# Recognition of a tape measure protein by a minibinder

The target was a tape measure protein N-terminal domain-containing protein from Anaerotruncus colihominis, possibly represented here by a single domain.

Target sequence: MIKKTAELADQTARTNAYIAQMNDGLQTADQLQGMLFTAAQNSGTAYSEVVKTVGALNASAGSTFSSNQEAVAFTELMNKQFVASGTDQEDQSAVMGKLTAAMGEGVINTDMFSELEARIPQIGTLLSNAFGIGQAELDELIASGGLTAELFKNAMLQSVFIQTAC

Starting binder, 76 residues: MKEEMIKKAKKLFPELSDEELNKIYDRVAKEVEKVVKKLKGLSPYDRELAFRYMVYNHLVIGSLRQKKRNRREKKQ

Backbone model:
Amino acid sequence: MIKKTAELADQTARTNAYIAQMNDGLQTADQLQGMLFTAAQNSGTAYSEVVKTVGALNASAGSTFSSNQEAVAFTELMNKQFVASGTDQEDQSAVMGKLTAAMGEGVINTDMFSELEARIPQIGTLLSNAFGIGQAELDELIASGGLTAELFKNAMLQSVFIQTAC
Amino acid sequence: MKEEMIKKAKKLFPELSDEELNKIYDRVAKEVEKVVKKLKGLSPYDRELAFRYMVYNHLVIGSLRQKKRNRREKKQ
Repeated sequence: MIKKTAELADQTARTNAYIAQMNDGLQTADQLQGMLFTAAQNSGTAYSEVVKTVGALNASAGSTFSSNQEAVAFTELMNKQFVASGTDQEDQSAVMGKLTAAMGEGVINTDMFSELEARIPQIGTLLSNAFGIGQAELDELIASGGLTAELFKNAMLQSVFIQTAC
Repeated sequence: MKEEMIKKAKKLFPELSDEELNKIYDRVAKEVEKVVKKLKGLSPYDRELAFRYMVYNHLVIGSLRQKKRNRREKKQ
């Protein structure tokens, strides 16, 4: 009991310190914490994992995401896709880590895309539709390094609006 | 917003002229506006976000295609 309470308090303090470093000037730390908690609830993903992912995107892919709100929305969406596909928690964390690193490098290459496609089979079709191109042109785009992090982010985020429309 | 997206596209495609980029933007913005207007259940704010995401992506794809066309014409 006492040991688990101390571990929870330490985990909370580490998470709060991380959130304090993620200031983009558009919300308070308390507001950001609320956004992260909501994204975790909505995606069925551990709060600490969502914080880790958004923090990494903020630190390494800050030029791709215009705000923490955008990074949170992207993280929620990707985690939802993994959970919906039946990806287990450990694999989800590993693939999200790889995706975050790729977003920080600025390009989604063939290897990274293959890992996404293995877990989200419809992702190729989603991108093809979002770009208005065929599968062959999409494959060429990815192979040539043309699927930039910003293209990928925008394609994924726009899908939220298409899915809710009806 | 147009100015911001053209600035981003110019950094990615410095070989394309301002005229070429503006022409591509105007075409894709018109097409995307038609698509976004058909999406139901969106707030005005979300509709603007959908427009921005779609326009940027189509601007980049259209610019890439224009770059390829220019390269083929030069090689002849």

The site was largely helical, combining the target's hydrophobic F131, L151 and F161 with its acidic E70, E137, E140 and E150. The starting binder, the first baseline, met it mainly through helix 3. All structures were computed rather than measured, and the effect of each change was likewise judged from a prediction of the interface.

## 1. L39F

Adding L39F to the binder was predicted to make binding no different. Leucine in this loop rested against the target's A165, and phenylalanine did the same, finding no new partner for its ring. The baseline kept leucine.

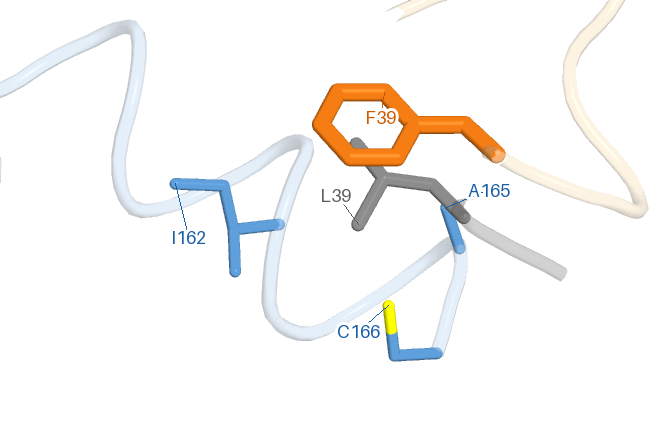
Binder change L39F, with the old side chain in gray, the new one in orange and target residues I162, A165 and C166 in blue. Each close-up shows one of several predicted models, with close polar atoms joined by dashes; the discussion ignores those that don't recur across predictions.

## 2. M54L

I judged M54L a loser for predicted binding. From helix 3, methionine reached the target's Q158 and I162, whereas leucine met only Q158. The longer, more flexible chain may have followed this surface better, and it stayed.

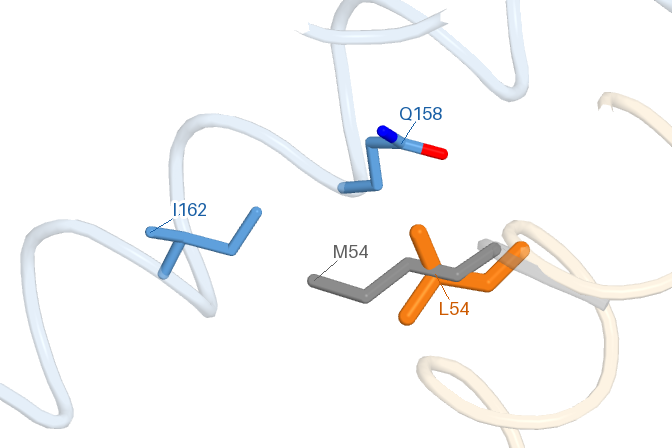
Binder change M54L beside target residues Q158 and I162.

## 3. Y56R

Y56R in the binder weakened modelled binding. The helix 3 tyrosine had lain against the target's E150. Arginine might seem a natural partner for that acid, but it ended up near the target's K153, probably trading ring packing for charge repulsion. The change was dropped.

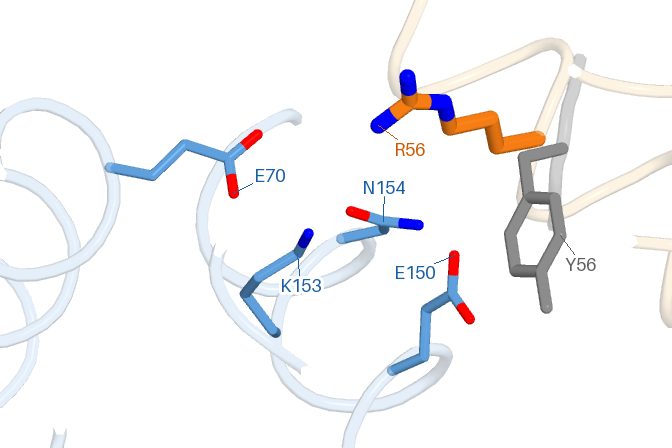
Binder change Y56R with target residues E70, E150, K153 and N154.

## 4. V60A

With V60A, binding was expected to be weaker. Both side chains touched the target's L151 from helix 3, but the binder's N57 no longer packed against that leucine. Valine's extra bulk may have kept the patch snug, and it was retained.

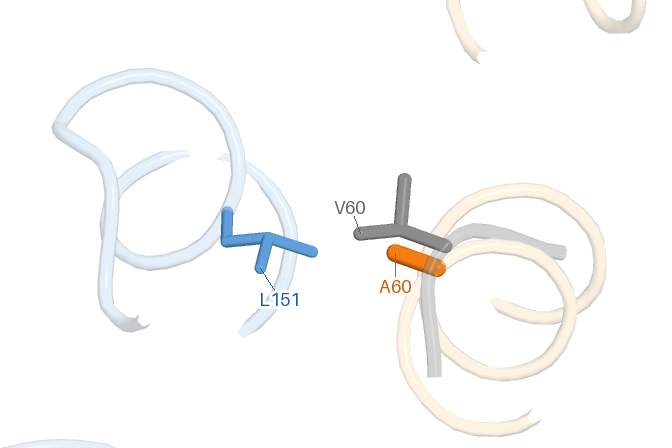
Binder change V60A beside target residue L151.

## 5. Y56W

The prediction made Y56W a losing candidate. Tyrosine had leaned on the target's E150, while tryptophan could not be placed reliably. The larger ring may have fitted poorly, though so uncertain a placement explained little. The baseline stood.

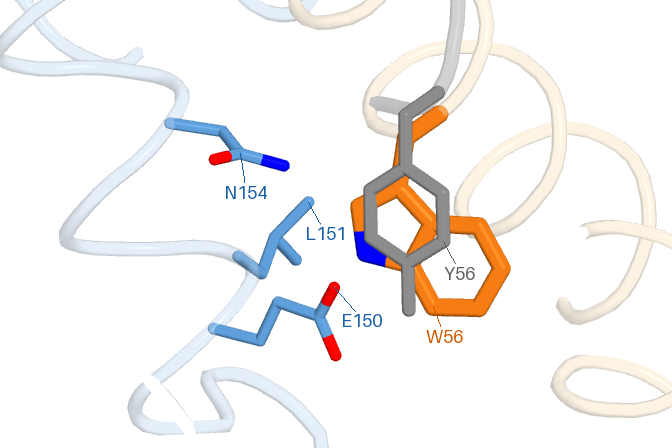
Binder change Y56W with target residues E150, L151 and N154.

## 6. R65Q

R65Q reduced the binder's computed affinity. Arginine on helix 3 had formed a salt bridge with the target's E137, and the shorter, neutral glutamine found no lasting contact. Losing the charge pair was the likely cost, and arginine remained.

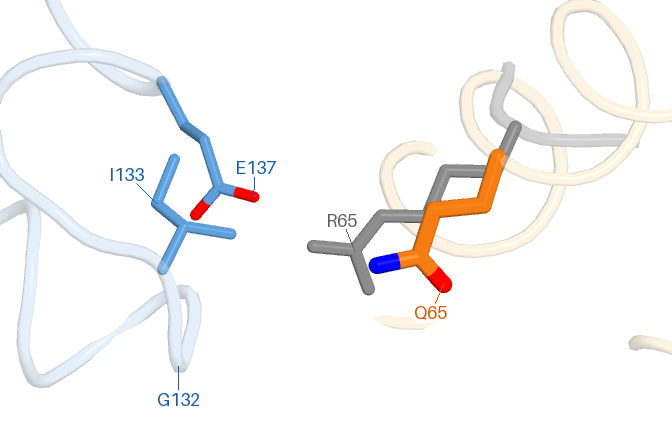
Binder change R65Q near target residues G132, I133 and E137.

## 7. L64W

Introducing L64W was predicted to make binding far tighter. Leucine on helix 3 had only grazed the target's L141, but tryptophan spread across E137, E140 and L141. Its broad ring plausibly covered both the leucine and the nonpolar stems of the glutamates.

Elsewhere, binder Y56 gained packing with target N154, binder I61 reached target L141, and binder K68 formed a salt bridge with target E137. This candidate became the baseline.

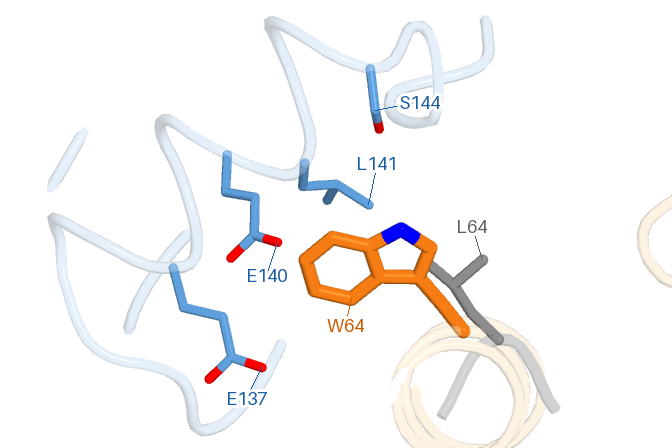
Binder change L64W with target residues E137, E140, L141 and S144.

## 8. W64Y

I counted W64Y a loss for modelled binding. Tyrosine held on to the target's L141 but gave up E137 and E140. Packing also lapsed between binder Y53 and target E70, and between binder I61 and target L141. An aromatic ring was apparently insufficient without tryptophan's breadth, and W64 stayed.

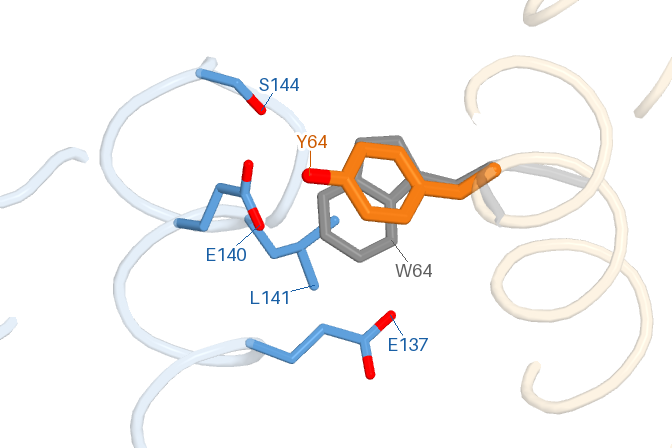
Binder change W64Y with target residues E137, E140, L141 and S144.

## 9. I61V

I61V in the binder left predicted binding about as it was. On helix 3, valine kept the target's F131 and exchanged L141 for I133 and L151. Binder N57 gained a hydrogen bond to the backbone of target N154 and contact with target A155, while binder R65 met target I133. The added contacts brought no clear advantage, and isoleucine was kept.

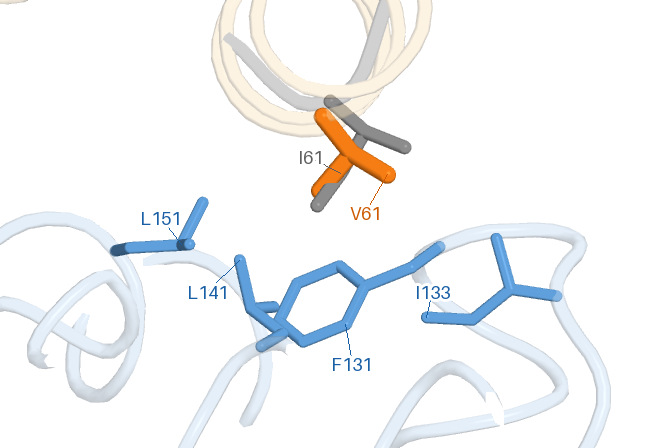
Binder change I61V among target residues F131, I133, L141 and L151.

## 10. Y56F

Adding Y56F was expected to loosen binding. In this baseline, tyrosine lay against the target's E150, L151 and N154, whereas phenylalanine retained only E150. The hydroxyl may have helped position the ring, although no hydrogen bond from it was identified. Tyrosine remained.

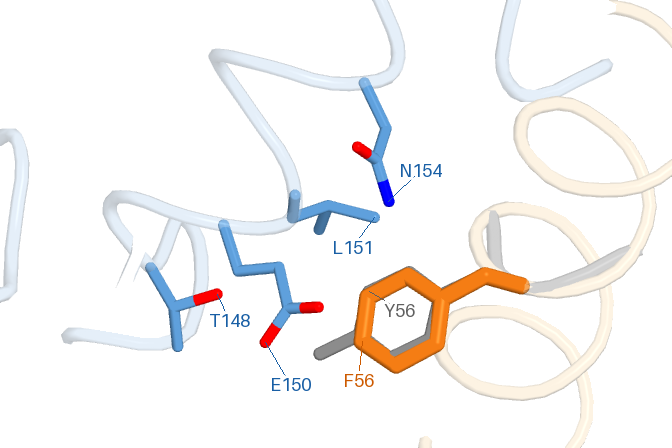
Binder change Y56F with target residues T148, E150, L151 and N154.

## 11. K40M

I rated K40M neutral for computed binding. The loop lysine merely brushed the target's A165, and methionine made no consistent contact, so there was apparently little to lose. The change was not carried forward.

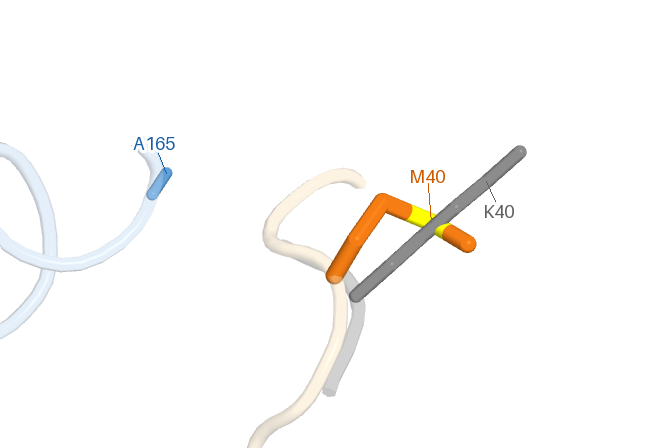
Binder change K40M near target residue A165.

## 12. N57V

N57V in the binder strengthened predicted binding. Asparagine on helix 3 had sat against the target's F131, L151 and N154 and formed a hydrogen bond with Q158. Valine gave up that bond, kept the packing and added the target's A155, while binder I61 lost touch with target L141.

Burying an amide means stripping away its water, so a nonpolar side chain probably suited this largely hydrophobic patch better. The candidate, carrying L64W and N57V, became the baseline.

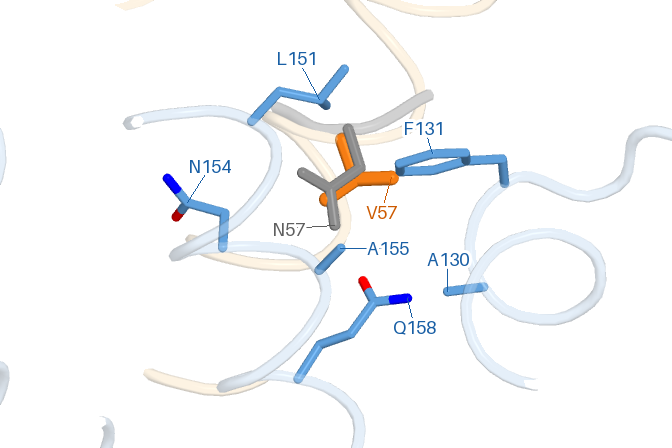
Binder change N57V among target residues F131, L151, N154, A155 and Q158.

## 13. K68L

With K68L, binding was expected to be much the same. Lysine on helix 3 had formed salt bridges with the target's E137 and E140, while leucine scarcely reached E140. The contacts did not explain why this loss mattered so little. The baseline kept lysine.

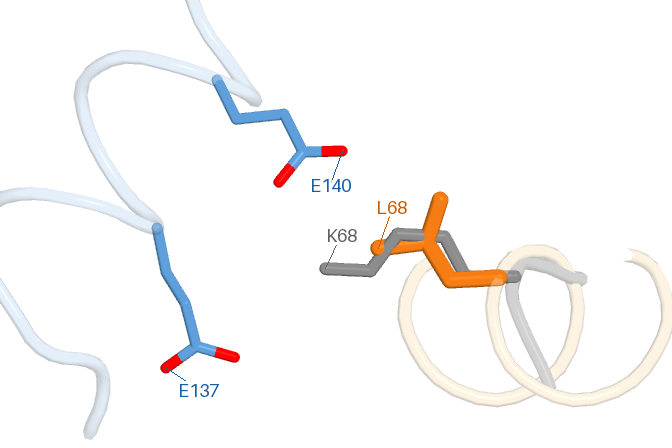
Binder change K68L beside target residues E137 and E140.

## 14. K40G

On the prediction, I called K40G neutral. Glycine, like lysine, only skimmed the target's A165. Binder M54 gained contact with target I162 to no evident benefit, and the baseline was unchanged.

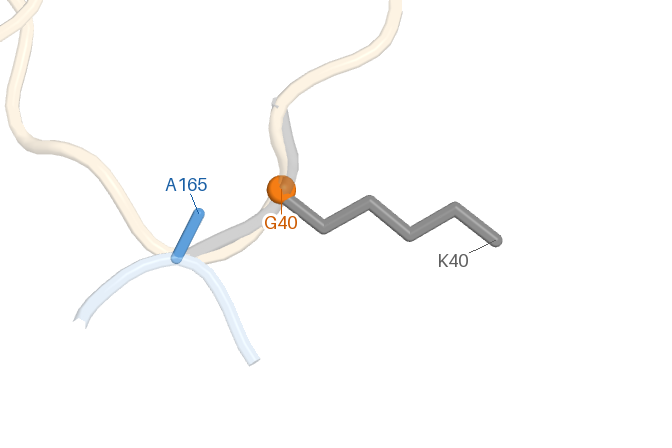
Binder change K40G near target residue A165.

## 15. L39E

L39E left the binder's modelled affinity essentially unaltered. The loop residue's contact shifted from the target's A165 to I162, which binder M54 also reached. The new charge may have been tolerated because it could stay in water. Leucine was retained.

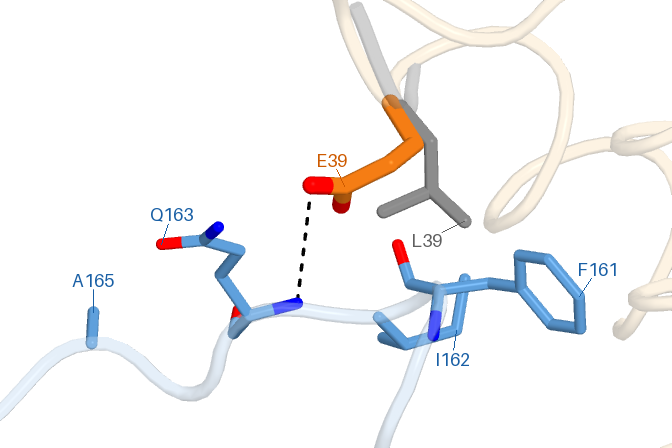
Binder change L39E with target residues F161, I162, Q163 and A165.

## 16. L42M

Adding L42M was predicted to make no appreciable difference to binding. Leucine and methionine both rested on the target's F161 from the loop, suggesting that either hydrophobic chain could serve. The change was not adopted.

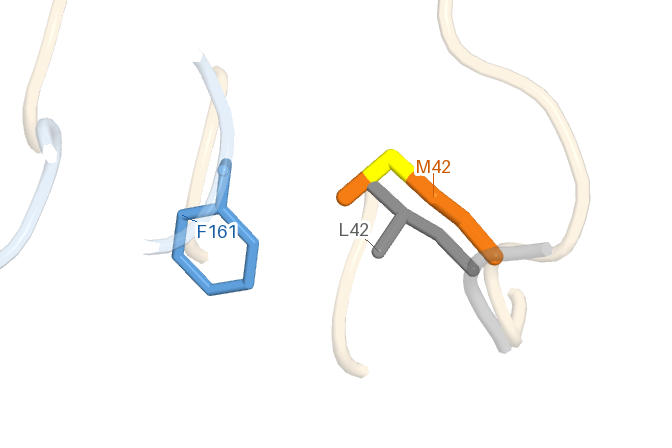
Binder change L42M beside target residue F161.

## The final design

The best design was candidate 12, which combined L64W and N57V. It was predicted to bind far better than the starting binder, and its interface was modelled with confidence.

Final sequence: MKEEMIKKAKKLFPELSDEELNKIYDRVAKEVEKVVKKLKGLSPYDRELAFRYMVYVHLVIGSWRQKKRNRREKKQ

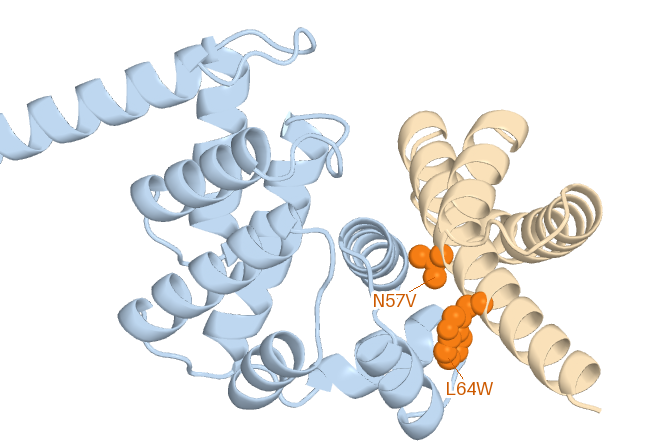
The final complex, with the target in pale blue, the binder in pale orange and the side chains changed by L64W and N57V as orange spheres.

## What this target wanted from a binder

The predictions favored close packing along binder helix 3, above all from tryptophan at position 64 over the target's E137, E140 and L141. They also favored nonpolar valine at 57 against the target's F131, L151 and A155. The binder's M54, Y56, V60 and R65 each outperformed the replacements tried, which suggested a need for flexible reach at 54, a hydroxyl-bearing ring at 56, branched bulk at 60 and a positive charge at 65. Binder Y53 and the residues around target F161 also made extensive contact, though Y53 itself was never varied.

The changes tried at binder loop positions 39, 40 and 42, and at helix positions 61 and 68, made little predicted difference. The choices to avoid, by these predictions, were leucine at 54, arginine, tryptophan or phenylalanine at 56, alanine at 60, the smaller leucine or tyrosine at 64, and uncharged glutamine at 65.